# Reading an antibody interface on OsmC, swap by swap

The surface this antibody Fv covers is a patchwork of loops and short helical stretches, mixing acidic side chains, exposed backbone and hydrophobic spots. It belongs to the target, an OsmC family protein from Thermococci. All complexes here are modeled, so structures and binding outcomes alike are predictions rather than measurements.

Target: MEEWTFYVTGKSLSDTKLLAKVRDFEVLVDEPAEIGGTDGGPNPVEYLLVALAGCLNVTIRGIAGERGISVESLGLAITGKLNPAKFQGISEEGRAGFTEVTVSVYLKTDAPKEKIEELLKEVEERCPVTDNLKNETPIRIVLKE

Starting design: VH: QVQLQESGPGLVKPSETLSLTCTVSGFEVENFANHWVRQAPGKGLEWLGVIMGEDKTYYNTPFTSRLTISVDTSKNQFSLKLSSVTAADTAVYYCARLHMYSFEHWGQGTLVTVSS VL: EIVLTQSPDFQSVTPKEKVTITCRASQSLDYNLHWYQQKPDQSPKLLIKHANKLQSGIPSRFSGSGSGTDFTLTINSLEAEDAATYYCQQYLNYQATFGQGTKLEIK

The predicted pose of the binder on its target:
């Protein structure tokens, strides 16, 4: 089974603003004014949670279909907590990223609760973005000439 | 090089509108948050407001009814209008650019006197 | 509105003295408190950001400390050129405020 490759480029427009391109889409990443940004788009950690929500939607609906579970409606709410001290250069200690991510799933269906719980367990196993958040992923940063 | 430069009339009559322009270089005005700060003679610094991009603004609460900040991207400028001025609005006016909660770049300041 | 109160308003100081200036915030800022120096007829100059991060080019006799609501700017071994007015500043909730200022004069 061959791996799929995904590709993103970005052009820095300011200290906070990046224009990203993904296929034919443009995505603006920015920050609030308090950091010097222009509020031109979600910030980087918010986009990570958006990616999680999007991946969970696809995975929930896909596995529900495999199991014959109807999805009458689906809503997701996600919170993430992090301490900005390391990012801001105030401390060398602790973790720079999210220390906790909580997903609330609002699913309307005819299926019994036990089937929904089984569904969500499999969703957690098969969702690529959930996996990236729960497990280490090697990252290589290479300076290009 | 990041530079900010205030310009405008140094004298404004009471009840009229104070109008100033900040010309910036070394960055595109619409890609940063740009601020106005003032200082009355012998007094402390007073933050007036910010413009983000072309039209998102936040003003210091006492000024919300009198203050307008705007951007002209074609001239790489942002501007201040303060209506219905009184002698209490006599001050040195600074434009400034913020990064990570603090003002790292300032203009030289321009004195505006409100007098008959 | 977050109010910043500096102390003292005025201080007459002798060269080589250790000088401290305080800033008290009306609510917690965590580390988001910044210090400026302003000499007569000049724009303010950023000295310290995030309570204790000395800016490039600022002499090491300047330091900052504190978090939450109580912050201190320290000048170790004052020099004549440090005669200026000093301000603390915060910018949370899209509302920036400055302290009222502390003026240092040389005796």
């Amino acid at each position: 089974m061959e791996e799929w490759t995904f590709y993103v480029t970005g052009k820095s427009l300011s200290d906070t603003k990046l224009l990203a391109k993904v296929r034919d889409f443009e995505v603006l990443v920015d920050e609030p004014a308090e950091i010097g940004g222009t509020d031109g788009g979600p910030n980087p950690v918010e986009y990570l949670l958006v990616a999680l929500a999007g991946c969970l939607n696809v995975t929930i609906r896909g596995i529900a279909g495999e199991r014959g579970i109807s999805v009458e409606s689906l809503g997701l709410a996600i919170t993430g907590k992090l301490n900005p001290a390391k990012f801001q250069g105030i401390s060398e200690e602790g973790r720079a990223g999210f220390t906790e991510v909580t997903v609330s799933v609002y699913l309307k269906t005819d299926a019994p609760k036990e089937k929904i719980e089984e569904l969500l367990k499999e969703v957690e196993e098969r969702c690529p973005v959930t996996d990236n958040l729960k497990n280490e992923t090697p990252i290589r940063i290479v300076l290009k000439e | 090089q990041v530079q900010l430069q205030e310009s405008g009339p140094g004298l404004v009559k009471p009840s009229e509108t104070l109008s100033l322009t900040c010309t910036v270089s070394g960055f595109e005005v619409e890609n940063f948050a740009n601020h106005w700060v003032r200082q009355a003679p012998g007094k402390g610094l007073e933050w007036l407001g910010v413009i983000m991009g072309e039209d998102k603004t936040y003003y210091n609460t006492p000024f919300t009814s009198r203050l307008t900040i705007s951007v002209d991207t074609s001239k790489n400028q942002f501007s201040l209008k303060l209506s219905s001025v009184t002698a209490a609005d006599t001050a040195v006016y600074y434009c400034a650019r913020l990064h990570m909660y603090s003002f790292e770049h300032w203009g030289q300041g321009t004195l505006v006197t409100v007098s008959s | 509105e977050i109010v910043l109160t500096q102390s003292p308003d005025f201080q007459s100081v002798t060269p080589k003295e250790k000088v401290t200036i305080t800033c008290r915030a009306s609510q917690s800022l965590d580390y988001n408190l910044h210090w400026y120096q302003q000499k007569p007829d000049q724009s303010p100059k950023l000295l310290i950001k995030h309570a204790n991060k000395l800016q490039s080019g600022i002499p090491s006799r300047f330091s900052g400390s504190g978090s939450g609501t109580d912050f201190t700017l320290t000048i170790n071994s004052l020099e004549a050129e440090d005669a200026a007015t000093y301000y603390c500043q915060q910018y949370l909730n899209y509302q920036a405020t400055f302290g009222q200022g502390t003026k240092l004069e040389i005796k």

Binder residues carry a VH or VL label, and numbering runs sequentially along each chain rather than following an antibody scheme. Each mutant is built on the running best and compared with it.

## VH F32Y and VL Y94K

Q: VH F32, in CDR-H1, rests against target S14 and D15. VL Y94, in CDR-L3, touches target A33 and E34 and hydrogen bonds to D39. Is a mutant with tyrosine and lysine, respectively, predicted to bind more strongly?

A: Yes, predicted binding is stronger, and both swaps enter the running best. The VH Y32 hydroxyl bonds to the side chain and backbone of target D15. VL K94 keeps only a backbone bond to target E34. The tighter hold on D15 may outweigh that loss, though neither swap is tested alone.

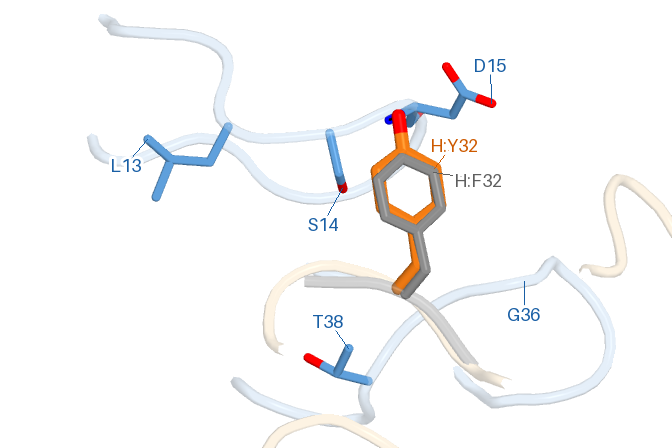
VH F32Y, with the old side chain in gray, the new one in orange, and target L13, S14, D15, G36 and T38 in blue. These views use one predicted model apiece and draw its polar contacts as dashes; a bond that most other predictions lack is treated as absent in the text.

## VH L98W and VL Y31F

Q: VH L98, in CDR-H3, leans on target E34, while VL Y31, in CDR-L1, meets target I90. Do tryptophan and phenylalanine make the binder bind better?

A: No, predicted binding is far worse. The mutant has no reliable placement, so its contacts cannot be read. One possibility is that the bulky indole does not fit beside target E34.

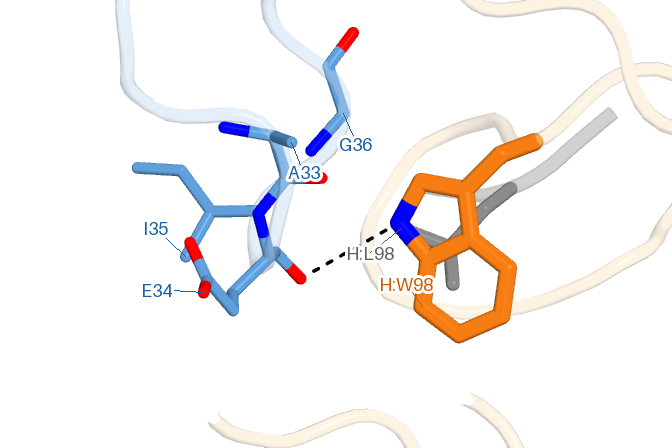
VH L98W beside target A33, E34, I35 and G36.

## VH Y32F and VL N32D

Q: VH Y32 hydrogen bonds to target D15, and VL N32, in CDR-L1, just grazes target Q88. Phenylalanine and aspartate in their places: gain, loss, or wash?

A: A predicted loss. VH F32 still touches target S14 and D15 but cannot supply the hydroxyl's bonds, and VL D32 finds no lasting partner. This fits a useful role for the hydroxyl, although the added charge could also contribute.

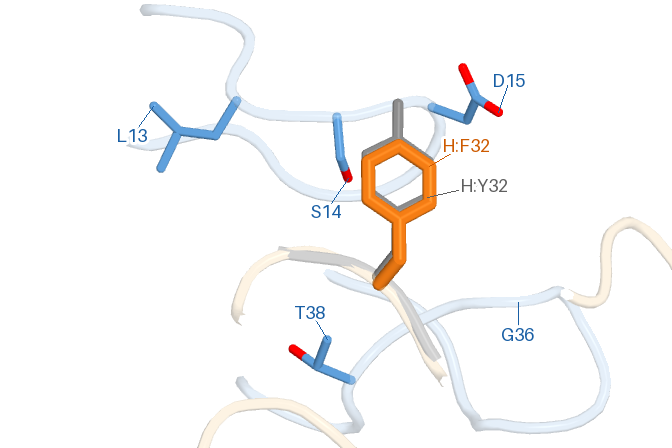
VH Y32F near target L13, S14 and D15.

## VH N31L and VH M52L

Q: VH N31, in CDR-H1, hydrogen bonds with target L13, S14 and K17. VH M52, in CDR-H2, lies against target A33 and T38. Does leucine at both positions improve, impair, or maintain binding?

A: It likely maintains predicted binding, and the running best stays. VH L31 trades its hydrogen bonds for nonpolar contact with target L13 and K17. VH L52 keeps methionine's partners and adds target D39, while VH A33 lets go of target G36. Added packing may offset the lost bonds.

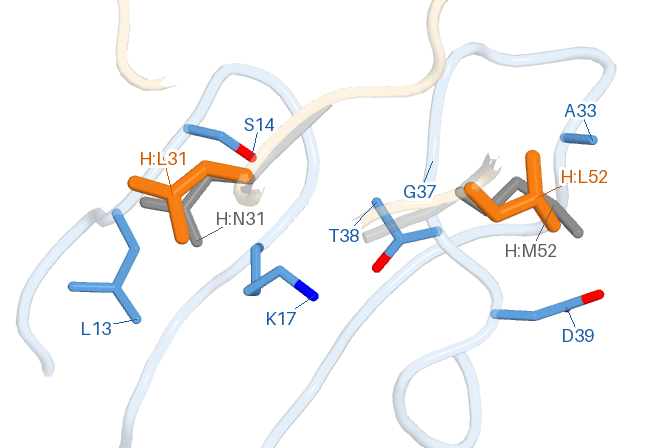
VH N31L and VH M52L with target L13, S14, K17, A33, T38 and D39.

## VH G53H and VH L98Y

Q: VH G53, in CDR-H2, only brushes target T38, and VH L98 contacts target E34. Are histidine and tyrosine here predicted to strengthen binding?

A: No, predicted binding is weaker. VH H53 gains plenty, including hydrogen bonds to target K17 and the T38 backbone. But VH Y98 shifts onto target G36, VH A33 loses its backbone bond there, and VH Y32 loses its bond to the target D15 side chain. The larger residues may nudge CDR-H1 out of place.

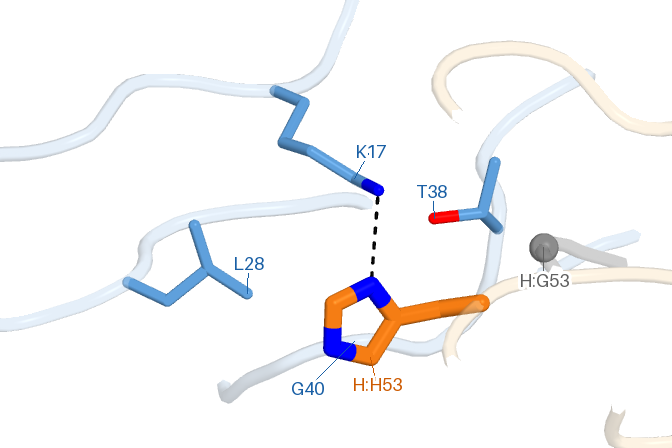
VH G53H among target K17, L28, T38 and G40.

## VH M52T

Q: VH M52 spans target A33 and T38. Does threonine make the binder bind better?

A: No, it is predicted to bind worse. Threonine keeps both neighbors and even adds a hydrogen bond to the target G37 backbone, while VH N31 slips off the side of target L13. These contacts do not clearly explain the drop. The site may prefer a larger nonpolar side chain.

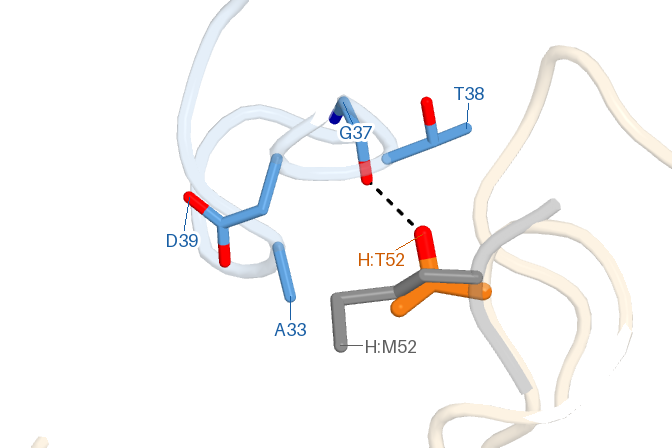
VH M52T next to target A33, G37, T38 and D39.

## VH L98Y and VL H50I

Q: VH L98 sits against target E34, and VL H50, in CDR-L2, against target I90. Tyrosine and isoleucine: gain, loss, or wash?

A: A loss, by prediction. VL I50 only skims target Q88 and I90. VH Y98 again moves onto target G36, and VH Y32 loses its hold on target D15. Seeing that hold suffer in both VH L98Y mutants suggests crowding by the ring.

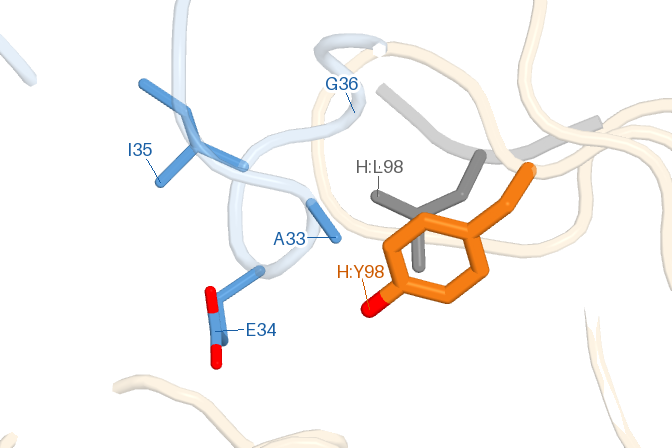
VH L98Y alongside target A33, E34, I35 and G36.

## VL Y91N

Q: VL Y91, in CDR-L3, covers target A33 and E34. Would asparagine improve, impair, or maintain binding?

A: It is predicted to impair binding. Asparagine hardly reaches target E34, and VH L98 slides from that residue to target I35. New hydrogen bonds elsewhere do not compensate, probably because the broad aromatic face provides support that a short amide cannot.

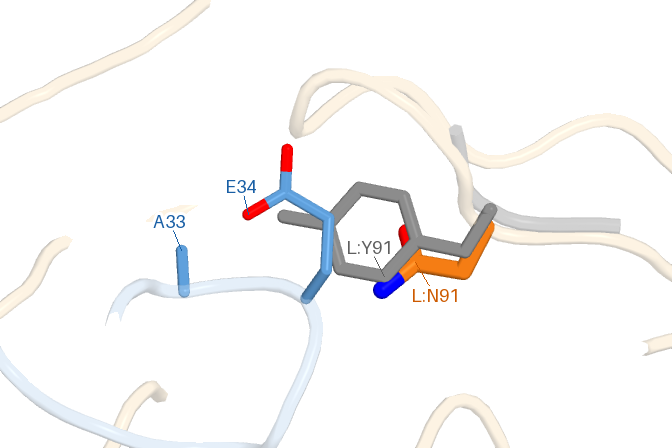
VL Y91N with target A33 and E34.

## VH R97K and VH Y101V

Q: In CDR-H3, VH R97 forms a salt bridge with target D15. VH Y101 lies over target E34 and I35 and bonds to E34 backbone to backbone. Is the lysine and valine mutant predicted to bind more strongly?

A: No, it is predicted to bind far more weakly, and no trustworthy bound arrangement emerges. Lysine keeps the charge, but valine removes much of a packing surface. Either swap could matter, and there are no contacts to settle it.

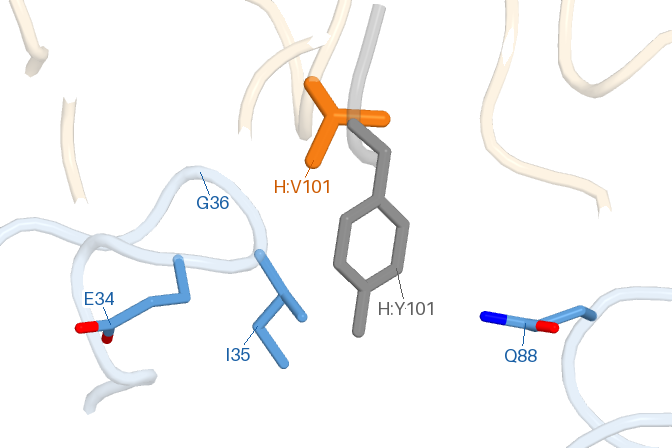
VH Y101V near target E34, I35, G36 and Q88.

## VH Y32F and VH Y101D

Q: VH Y32 bonds to target D15, and VH Y101 covers target E34 and I35. Do phenylalanine and aspartate make binding better?

A: No, computed binding falls sharply, with no dependable complex to inspect. Beyond the missing VH Y32 hydroxyl, aspartate would replace a ring with a negative charge near target E34, plausibly causing repulsion.

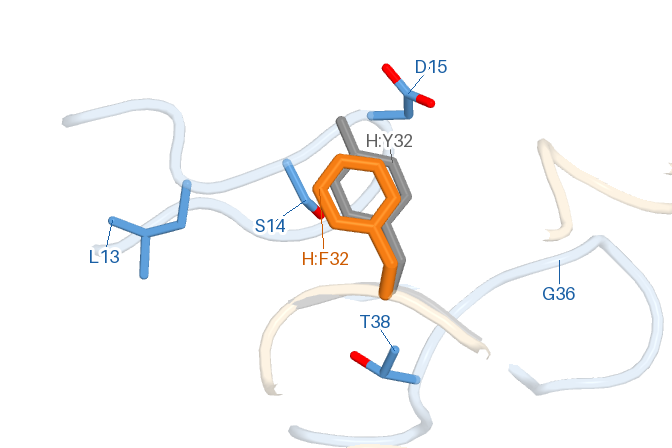
VH Y32F with target L13, S14, D15, G36 and T38.

## VH H99W and VL Y31D

Q: VH H99, in CDR-H3, touches target D15, and VL Y31 touches target I90. Tryptophan and aspartate: gain, loss, or wash?

A: A predicted loss. VH W99 spreads across target D15, T16 and I35, but the bonds from VH Y32 to the target D15 side chain and from VH A33 to target G36 disappear. VL D31 makes no stable contact. Crowding, lost light-chain packing or both could be responsible.

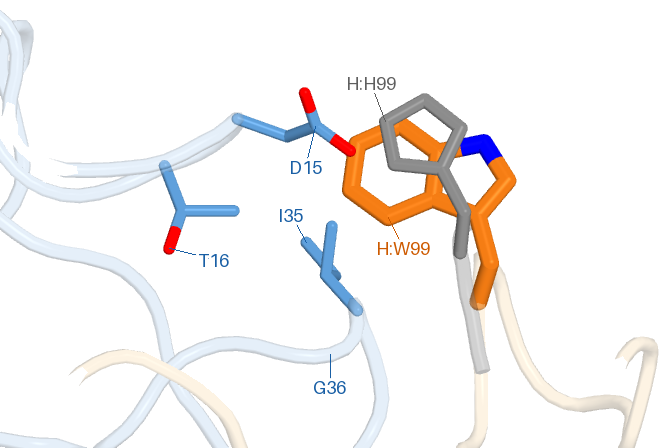
VH H99W beside target D15, T16, I35 and G36.

## VH R97K and VH L98F

Q: VH R97 pairs with the charge of target D15, and VH L98 meets target E34. Do lysine and phenylalanine improve, impair, or maintain binding?

A: They are expected to impair it. VH K97 preserves the salt bridge, and VH F98 contacts target E34, I35 and G36. Yet VH Y32 again loses its bond to the target D15 side chain, consistent with a ring at VH 98 disturbing its neighbors.

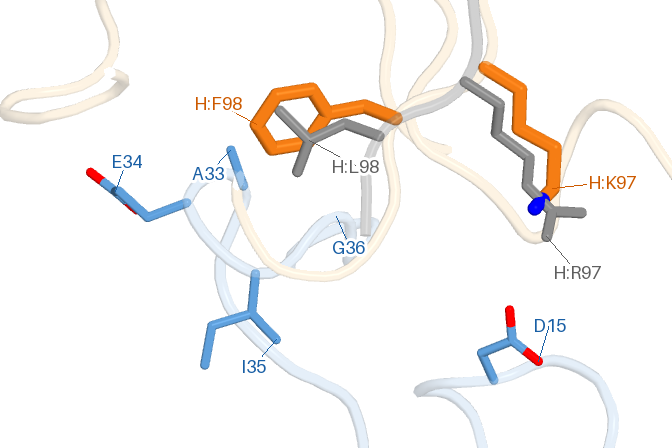
VH L98F and VH R97K with target D15, A33, E34, I35 and G36.

## VH L98A

Q: VH L98 presses against target E34. Is trimming it to alanine predicted to strengthen binding?

A: Yes, modeled binding is stronger, and this mutant becomes the running best. VH A98 makes only glancing contact with target A33, I35 and G36, while VH A33 shifts its packing from target G36 to target A33. Less bulk probably lets the surrounding loops settle more comfortably.

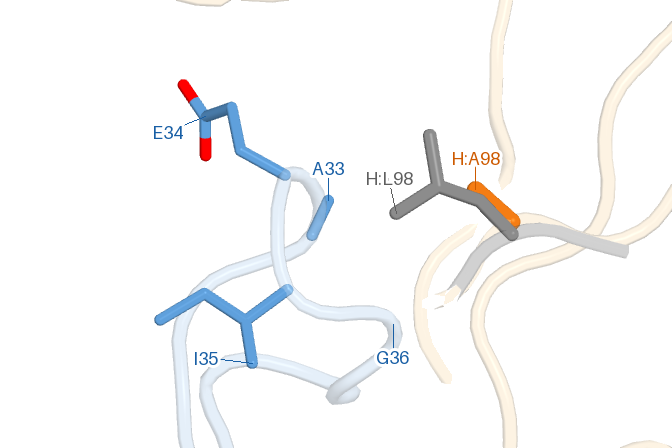
VH L98A facing target A33, E34, I35 and G36.

## VH A98V and VL N32Y

Q: VH A98 lightly brushes target A33, I35 and G36, and VL N32 now has no consistent partner. Do valine and tyrosine make the binder bind better?

A: Yes, predicted binding goes up, and both swaps are kept. VH V98 still only grazes the target. VL Y32 rests on target Q88 and hydrogen bonds to it, although VL Y31 leaves target I90. The Q88 contact is a plausible explanation, but its effect cannot be separated from valine's.

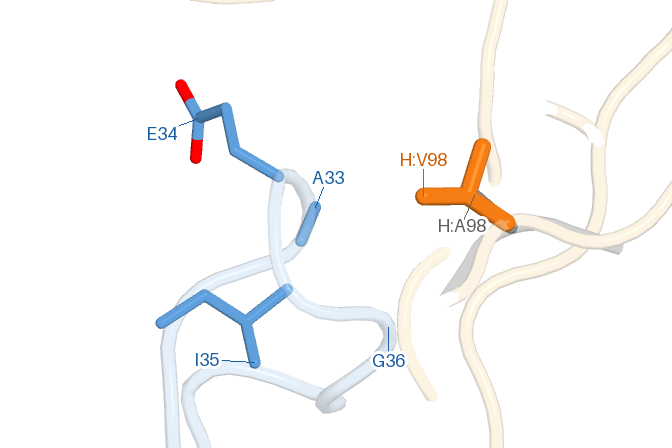
VH A98V beside target A33, E34, I35 and G36.

## The overall best: VH F32Y, VH L98V, VL N32Y and VL Y94K

This design is predicted to bind far better than the start, with moderate confidence in its modeled interface.

Final design: VH: QVQLQESGPGLVKPSETLSLTCTVSGFEVENYANHWVRQAPGKGLEWLGVIMGEDKTYYNTPFTSRLTISVDTSKNQFSLKLSSVTAADTAVYYCARVHMYSFEHWGQGTLVTVSS VL: EIVLTQSPDFQSVTPKEKVTITCRASQSLDYYLHWYQQKPDQSPKLLIKHANKLQSGIPSRFSGSGSGTDFTLTINSLEAEDAATYYCQQYLNKQATFGQGTKLEIK

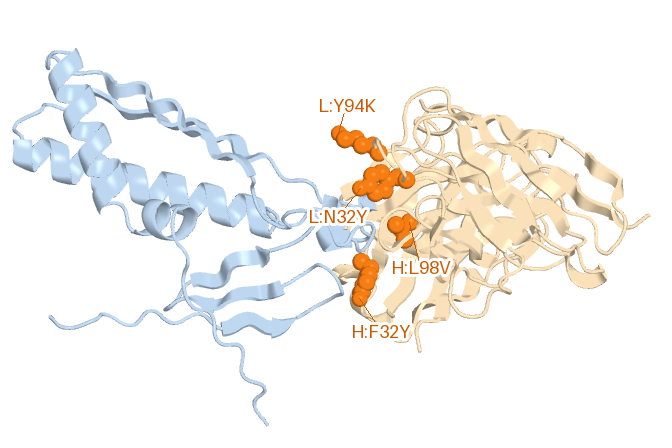
The whole final complex, with the target in pale blue, the binder in pale orange and side chains that differ from the start as orange spheres.

## What this target wants

The predictions favor polar partners for target D15: a tyrosine hydroxyl at VH 32 and a positive charge from VH R97. Along target E34, I35 and G36, they favor backbone hydrogen bonds from VH Y101, M100 and A33, flanked by the rings of VH Y101 and VL Y91. VH 98 does best small and nonpolar, as alanine or valine.

Around that center, the models favor methionine, or perhaps leucine, over threonine at VH 52. The best design also places VL Y32 on target Q88 and VL H50 on target I90, though both positions change only in paired swaps.

The predictions argue against aromatic bulk at VH 98 and against shrinking VL Y91 or VH Y101. Every mutant that adds an aspartate also fares worse, always with a companion swap. Extra contacts from larger residues at VH 53 or VH 99 do not appear to pay when CDR-H1 loosens its hold on target D15 and G36.